# Fitting a minibinder to a methionine-rich site on an Akkermansia DUF302 protein

A site lined with methionines poses an awkward chemical problem: its side chains are greasy and flexible, and offer few directional bonds to fix a partner in place. This site, on a DUF302 domain-containing protein from Akkermansia, spread such residues across helices and strands, with charged groups among them. Nothing was assayed; all structures and binding effects were model predictions.

Target sequence: MIKSLLAGMMVAAVCAVQAGEYGDSAVRAARELSGAVKTGDMMWMIEKMYPPMKKQLVASFPGGEASFMETMREKMQAAAAVMKERGMVVETYEIGQPAAEHLVKGGGEVLVVLPTRMVISMKRPDGVPVKVENTGVLVLVKDLKDKGPWTFIDASRMNANGLRSMFYDLPEKVNLPPVSSRQLPVGQ

Starting minibinder, 66 residues: FFLFFLSIVMTADIGDDDDDDDDTFNFVLAVALGDDDEAEKLAKKNPALYKVYKILTRILYFERNR

Folding the sequences together gives this model.
Amino acid sequence: MIKSLLAGMMVAAVCAVQAGEYGDSAVRAARELSGAVKTGDMMWMIEKMYPPMKKQLVASFPGGEASFMETMREKMQAAAAVMKERGMVVETYEIGQPAAEHLVKGGGEVLVVLPTRMVISMKRPDGVPVKVENTGVLVLVKDLKDKGPWTFIDASRMNANGLRSMFYDLPEKVNLPPVSSRQLPVGQ
Amino acid sequence: FFLFFLSIVMTADIGDDDDDDDDTFNFVLAVALGDDDEAEKLAKKNPALYKVYKILTRILYFERNR
């Protein structure tokens, strides 16, 4: 049985990178993140963001990190009411099987690439429902030197060049799952 | 997902006025769909949306910059 399972995984590895020691751990971490995504807990998302990405996010706002965090906290309170009023619900956030696993930054970090699928429902101000389906990419990064926690990058809008700019030793042909966005038909 | 939620958070206190609700909703929808042209079009109609749009595009630049 184990030989048959390994042979199957070896065939899949010829076509795609398969889960390894870090792949399963990354999926578990991604499922925890999926809970925050489905509830819209953006402060939790920012806390778990890959630190260099968080630094870039903060730099996109006027003021320093303390000012950014206070501003985001205040806006999150207003956002909760808006999401309820507009019926904004993440109905689905699915984590797929690892598409890639790489040691990066000279072996100091491991990177796991996961496909995702998200379905969002919203209501227009006039009450008409809208649904959006996004297939995307989630990248999980773990610091191996300090046995750090998994952190994430929402790479759905990123390309291979963007990832290589952050991780200098990624191969040129990093396997990124396909991405798409479309409005779904709603019933009546 | 992150830009979608960021767009909601950054626009949550916009649209307490008259017709801004439709423009803000359509802006968030455009971000959710990755329709950058529509998001820009809507942002040019409203200075508050334009400030949010500039932040989002700066983040996108870093995510796609070779």
């Amino acid at each position: 049985m184990i030989k048959s399972l390994l042979a199957g995984m070896m065939v899949a590895a010829v076509c795609a990178v398969q889960a390894g020691e870090y792949g399963d751990s990354a999926v578990r971490a991604a499922r925890e993140l999926s809970g925050a995504v489905k509830t819209g807990d953006m402060m939790w998302m920012i806390e778990k963001m890959y630190p260099p990405m968080k630094k870039q996010l903060v730099a996109s706002f006027p003021g320093g990190e303390a000012s950014f965090m206070e501003t985001m906290r205040e806006k999150m309170q207003a956002a909760a009411a808006v999401m309820k009023e507009r019926g904004m619900v993440v109905e689905t956030y699915e984590i797929g099987q690892p598409a890639a696993e790489h040691l990066v930054k000279g072996g100091g970090e491991v990177l796991v690439v996961l496909p995702t699928r998200m379905v969002i429902s919203m209501k227009r101000p006039d009450g008409v429902p809208v649904k959006v389906e996004n297939t995307g990419v989630l990248v999980l990064v773990k610091d191996l030197k300090d046995k750090g926690p998994w952190t994430f990058i929402d790479a759905s809008r990123m390309n291979a060049n963007g990832l290589r700019s952050m991780f200098y030793d990624l191969p040129e042909k990093v396997n990124l799952p396909p991405v798409s966005s479309r409005q779904l038909p709603v019933g009546q | 997902f992150f830009l979608f939620f960021l767009s909601i958070v950054m626009t949550a206190d916009i649209g307490d006025d008259d017709d801004d609700d439709d423009d803000t909703f359509n802006f968030v929808l455009a971000v959710a769909l990755g329709d950058d042209d529509e998001a820009e079009k809507l942002a040019k109609k409203n200075p508050a949306l334009y400030k949010v749009y500039k932040i989002l595009t700066r983040i996108l630049y870093f995510e796609r910059n070779r």

The binder's N-terminus and first helix lay among the target's hydrophobic side chains, its second helix ran along the strands, and its fourth reached target Leu57 and Arg157. Each mutant was made from the template, meaning the best binder so far.

## His1, Ala6, Lys33 and Leu64

With histidine in place of Phe1, alanine in place of Leu6, lysine in place of Leu33 and leucine in place of Arg64, predicted affinity was far lower. Phe1 had filled a hydrophobic pocket, where histidine kept target Tyr93 and Met118 but lost Leu33, Val37, Met45, Leu138 and Phe152. Binder Ala6 only grazed target Met42, and the other mutations also shed contacts, so the blame could not be apportioned.

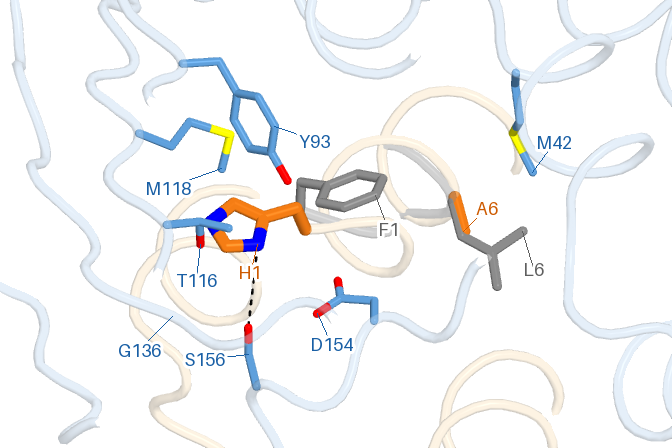
Histidine in place of Phe1 and alanine in place of Leu6, old side chains gray and new orange, with target residues including Met42, Tyr93 and Met118 in blue. Throughout, dashed lines are the polar contacts of just the one model drawn; only those that persist from model to model count as bonds in the text.

## Met63

Methionine in place of Glu63 outperformed the starting design in silico and was carried forward. Both side chains rested against target Met158 from the fourth helix, so the contacts alone did not explain the gain. A thioether plausibly suited that nonpolar neighbour better than a carboxylate, which is costly to take out of water.

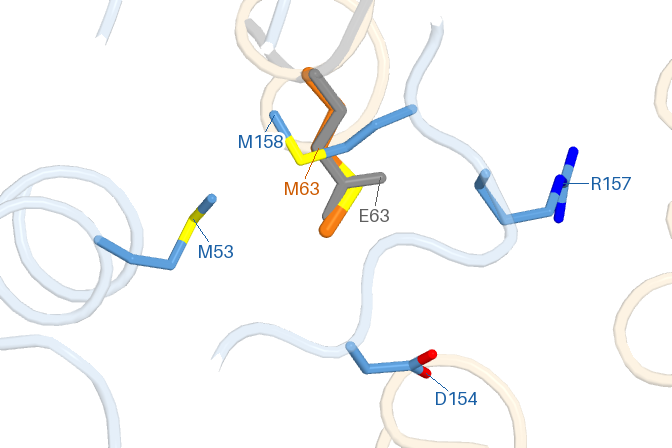
Methionine in place of Glu63, with target Met53, Arg157 and Met158.

## Glu6, Phe33, Ala58 and Thr59

Glutamate in place of Leu6, phenylalanine in place of Leu33, alanine in place of Arg58 and threonine in place of Ile59 made the modelled interface deteriorate sharply. Phe33 added target Gln183, but the shortened fourth-helix residues let go of target Ser60 and nearly left Leu57. Glu6 still met target Met42, probably an unfavourable setting for a charge.

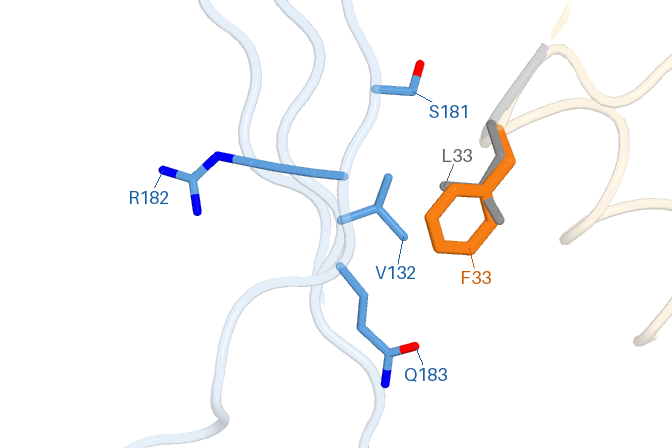
Phenylalanine in place of Leu33, with target Val132, Ser181, Arg182 and Gln183.

## Val8, Glu22, Asn64 and Lys66

Valine in place of Ile8, glutamate in place of Asp22, asparagine in place of Arg64 and lysine in place of Arg66 left predicted affinity about the same. Valine kept the old packing, Glu22 formed a salt bridge with target Arg124, and Asn64 removed a positive charge beside target Arg157. Lys66 lost a backbone hydrogen bond to target Ser165. Gains and losses may have cancelled, and the template stayed.

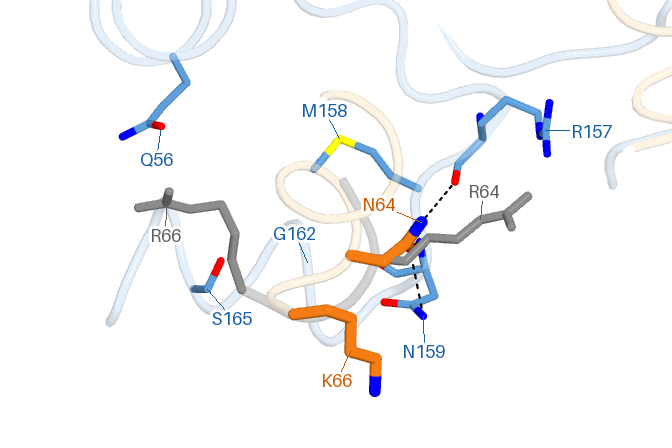
Asparagine in place of Arg64 and lysine in place of Arg66, with target Arg157, Asn159 and Ser165.

## Met1, Leu59, Gln63 and Lys66

A mutant with methionine in place of Phe1, leucine in place of Ile59, glutamine in place of Met63 and lysine in place of Arg66 underperformed in silico. Although hydrophobic, Met1 missed target Leu33, Met45, Leu138 and Phe152, suggesting that the pocket preferred a broad ring. Contacts with target Ser60 and Ser165 also went, and Gln63 returned a polar group to the vicinity of target Met158.

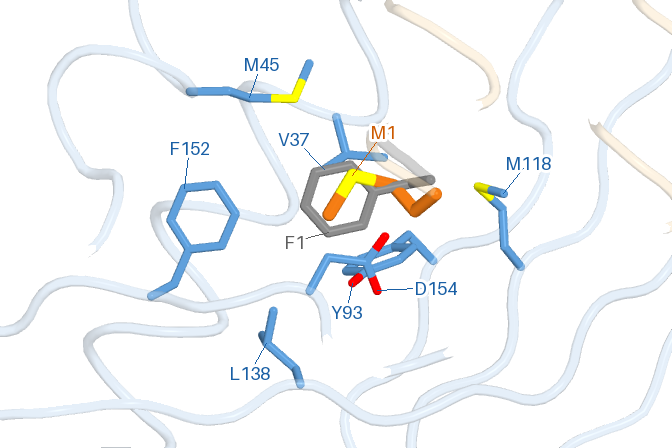
Methionine in place of Phe1, with target Val37, Met45, Tyr93, Leu138 and Phe152.

## Ile1, Trp2, Tyr26 and His33

With isoleucine in place of Phe1, tryptophan in place of Phe2, tyrosine in place of Asn26 and histidine in place of Leu33, the modelled interface deteriorated. Isoleucine missed the same pocket residues as methionine had, and Trp2, despite its bulk, lost target Leu57. Tyr26 gave up a hydrogen bond to target Arg124. A new one from His33 to target Ser181 did not rescue the combination.

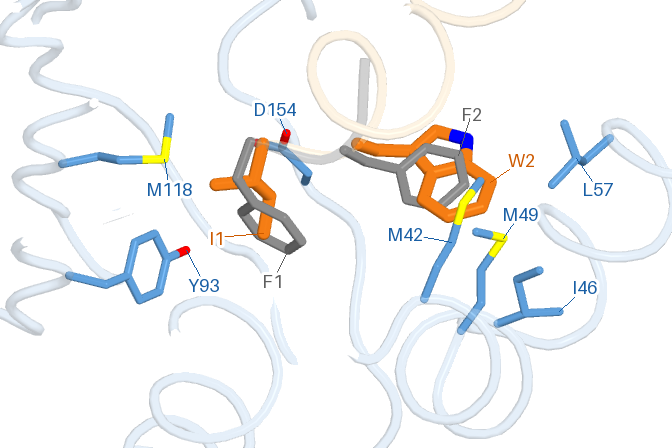
Isoleucine in place of Phe1 and tryptophan in place of Phe2, with target Met42, Leu57, Tyr93 and Asp154.

## Arg6

Arginine in place of Leu6 lowered predicted affinity. This first-helix position still touched target Met42, but binder Phe2, Phe4 and Met10 parted from target Ile46, Met122 and Phe61, respectively. Accommodating a long, charged side chain in nonpolar surroundings probably disturbed the seating of the helix.

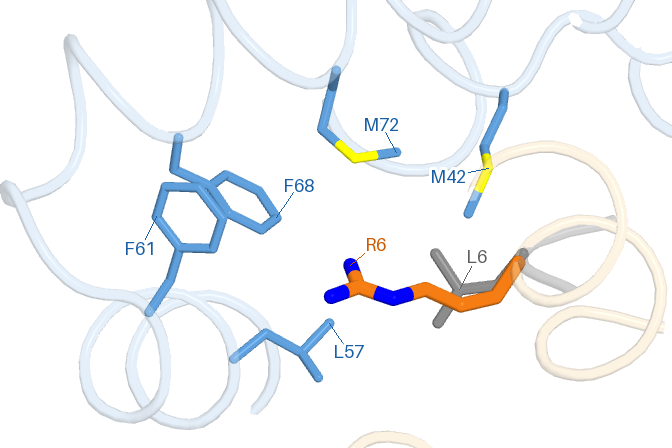
Arginine in place of Leu6, with target Met42, Leu57, Phe61, Phe68 and Met72.

## Tyr4, Val42, Lys58 and Gln64

With tyrosine in place of Phe4, valine in place of Leu42, lysine in place of Arg58 and glutamine in place of Arg64, predicted affinity was higher, and all four joined Met63 in the template. Gln64 kept the hydrogen bond to the backbone of target Arg157 without bringing a like charge near it. Tyr4 held target Ile120 but lost Met122, Lys58 stayed on target Ser60, and Val42 made no lasting contact.

Relief of repulsion was a plausible contributor. However, no mutation was isolated, and the Leu64 and Asn64 mutants had removed the same charge without a net gain.

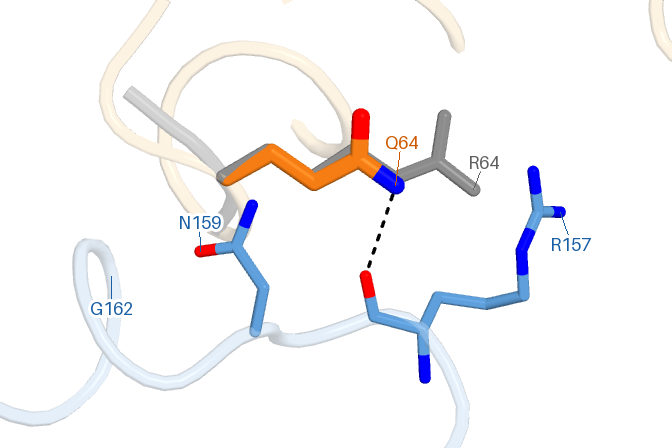
Glutamine in place of Arg64, with target Arg157, Asn159 and Gly162.

## Ser2, Glu4, Trp29 and Trp64

The combination of serine in place of Phe2, glutamate in place of Tyr4 and tryptophan in place of both Leu29 and Gln64 underperformed badly in silico. Serine gained a hydrogen bond to target Asp154 but abandoned Met42, Ile46, Met49 and Leu57, while Glu4 set a negative charge near that same aspartate. These costs apparently outweighed the wider reach of Trp29 across the target's strands.

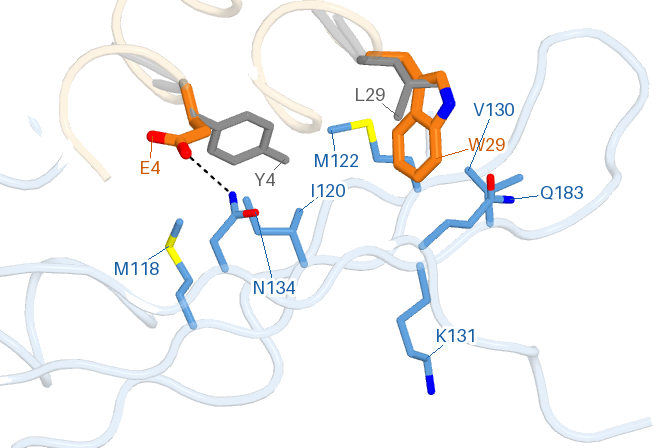
Tryptophan in place of Leu29 and glutamate in place of Tyr4, with target Ile120, Met122, Val130 and Asn134.

## Gly65

Glycine in place of Asn65 made no appreciable difference in silico and was not kept. The asparagine, in the binder's C-terminal tail, had leaned on target Asn161, which glycine merely brushed. That contact seemed to contribute little.

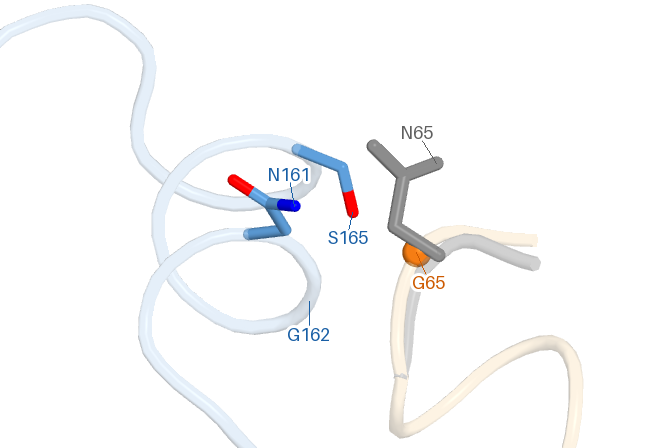
Glycine in place of Asn65, with target Asn161, Gly162 and Ser165.

## Met8, Pro59, Trp62 and Leu65

Methionine in place of Ile8, proline in place of Ile59, tryptophan in place of Phe62 and leucine in place of Asn65 gave much lower predicted affinity. Met8 added target Ala79, but the fourth helix lost much of its hold: Pro59 left target Leu57 and Ser60, and Trp62 left target Met53, Gln56 and Met166. Proline cannot donate a backbone hydrogen bond and may have distorted the helix, though the larger indole might also have fitted poorly.

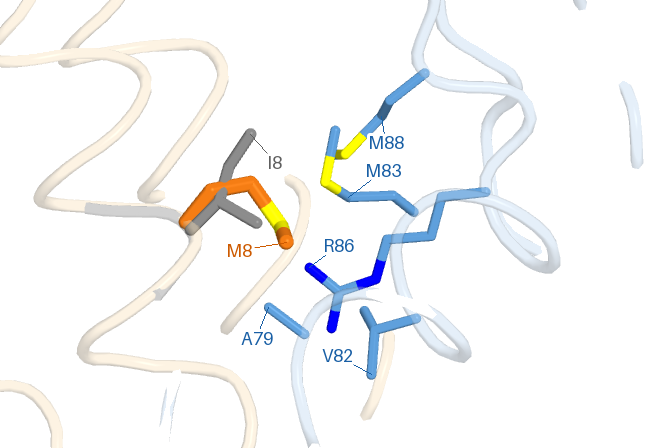
Methionine in place of Ile8, with target Ala79, Met83 and Met88.

## His2, Lys3, Val6 and Leu25

With histidine in place of Phe2, lysine in place of Leu3, valine in place of Leu6 and leucine in place of Phe25, the modelled interface deteriorated severely. The N-terminus appeared to shift: His2 left its hydrophobic patch, and the unmutated Phe1 traded target Val37, Tyr93 and Met118 for Ile46 and Met49. Lys3 brought like charge near target Arg157, Val6 lost target Met42, and Leu25 moved from target Met122 toward Met88.

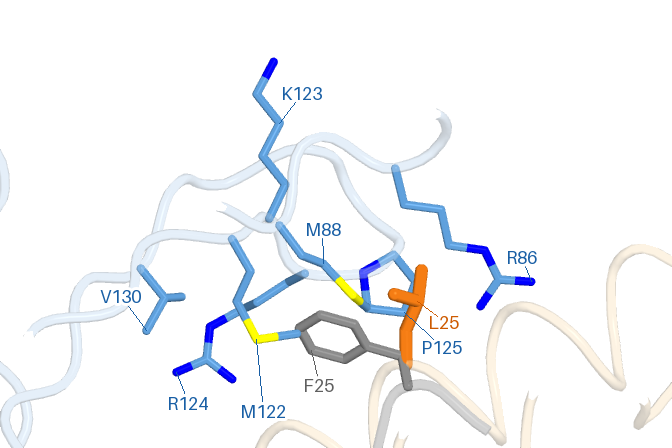
Leucine in place of Phe25, with target Arg86, Met88, Met122 and Pro125.

## Met2, Met5, Ser64 and Gln65

Methionine in place of both Phe2 and Phe5, with serine in place of Gln64 and glutamine in place of Asn65, underperformed the template in silico. Both methionines found new neighbours, but Met2 lost target Ile46 and Leu57, and Met5 lost target Met83 and Val90. Flexible chains may have replaced the rings imperfectly, although Ser64 also dropped the hydrogen bond to target Arg157.

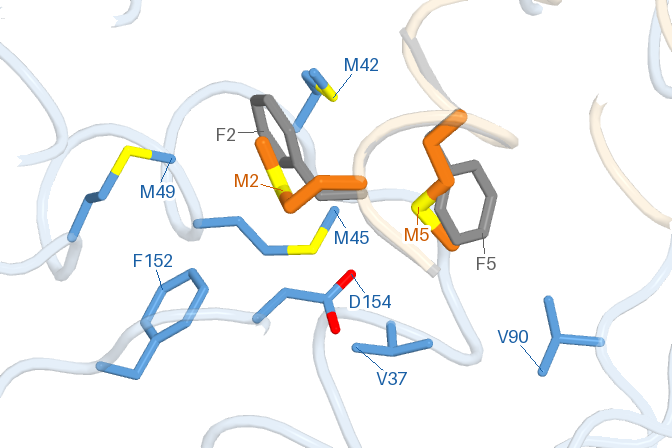
Methionine in place of Phe2 and Phe5, with target Val37, Met42, Met49 and Val90.

## Gln21

Glutamine in place of Asp21 left predicted affinity essentially level, and the template was retained. A salt bridge from the second helix to target Arg86 gave way to a backbone hydrogen bond. The ion pair was probably worth little more than its replacement, as often happens when water competes for the charges.

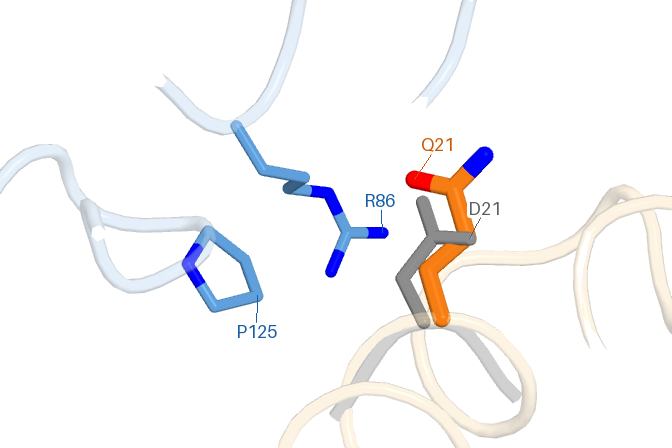
Glutamine in place of Asp21, with target Arg86 and Pro125.

## Ser6

With serine in place of Leu6, predicted affinity fell. Serine scarcely reached target Met42, and binder Met10, Ala12 and Ile59 lost target Lys75, Val82 and Ser60, respectively. Taken with the arginine result, this suggested a need for both bulk and nonpolar character, consistent with the losing combinations that carried alanine, glutamate or valine here.

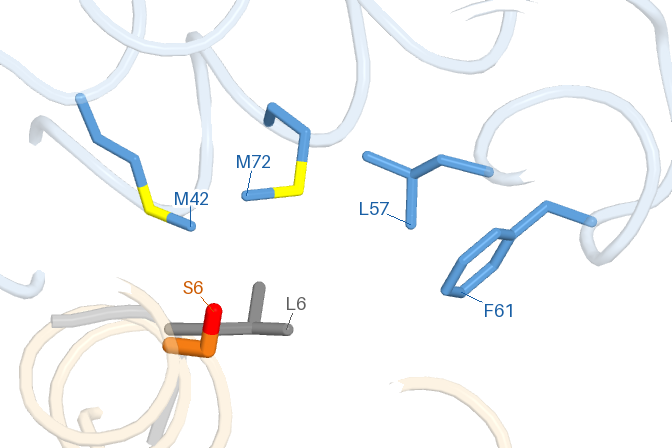
Serine in place of Leu6, with target Met42, Leu57, Phe61 and Met72.

## The final design and what the predictions favor

The best design outperformed the start in silico. It carried tyrosine in place of Phe4, valine in place of Leu42, lysine in place of Arg58, methionine in place of Glu63 and glutamine in place of Arg64.

Final sequence: FFLYFLSIVMTADIGDDDDDDDDTFNFVLAVALGDDDEAEKVAKKNPALYKVYKILTKILYFMQNR

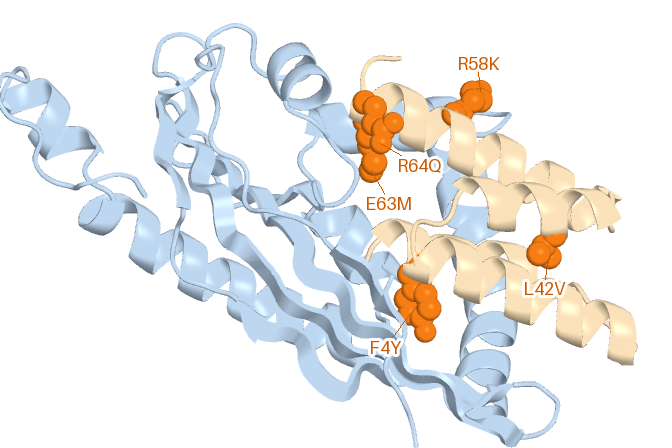
The final complex, target pale blue and binder pale orange, with side chains that differ from the start as orange spheres.

The predictions favored a hydrophobic N-terminal anchor: binder Phe1 in the pocket around target Tyr93 and Phe152, Phe2 against target Ile46 and Met49, both with backbone hydrogen bonds to target Asp154, and Phe5 reaching target Met83 and Val90. Every mutant replacing these rings fared worse, though always alongside other mutations. Single mutations supported a bulky aliphatic residue at binder position 6 and methionine over glutamate at 63.

Further out, the favored binder kept Phe25, Leu29 and Leu33 on the target's strands, Ile59 and Phe62 packed from an intact fourth helix, and a neutral hydrogen-bonding residue at 64. The likely things to avoid were small or charged side chains in the anchor, proline in the fourth helix, and like charges near target Asp154 or Arg157. Added polar bonds did not rescue mutants that had lost packing in the anchor.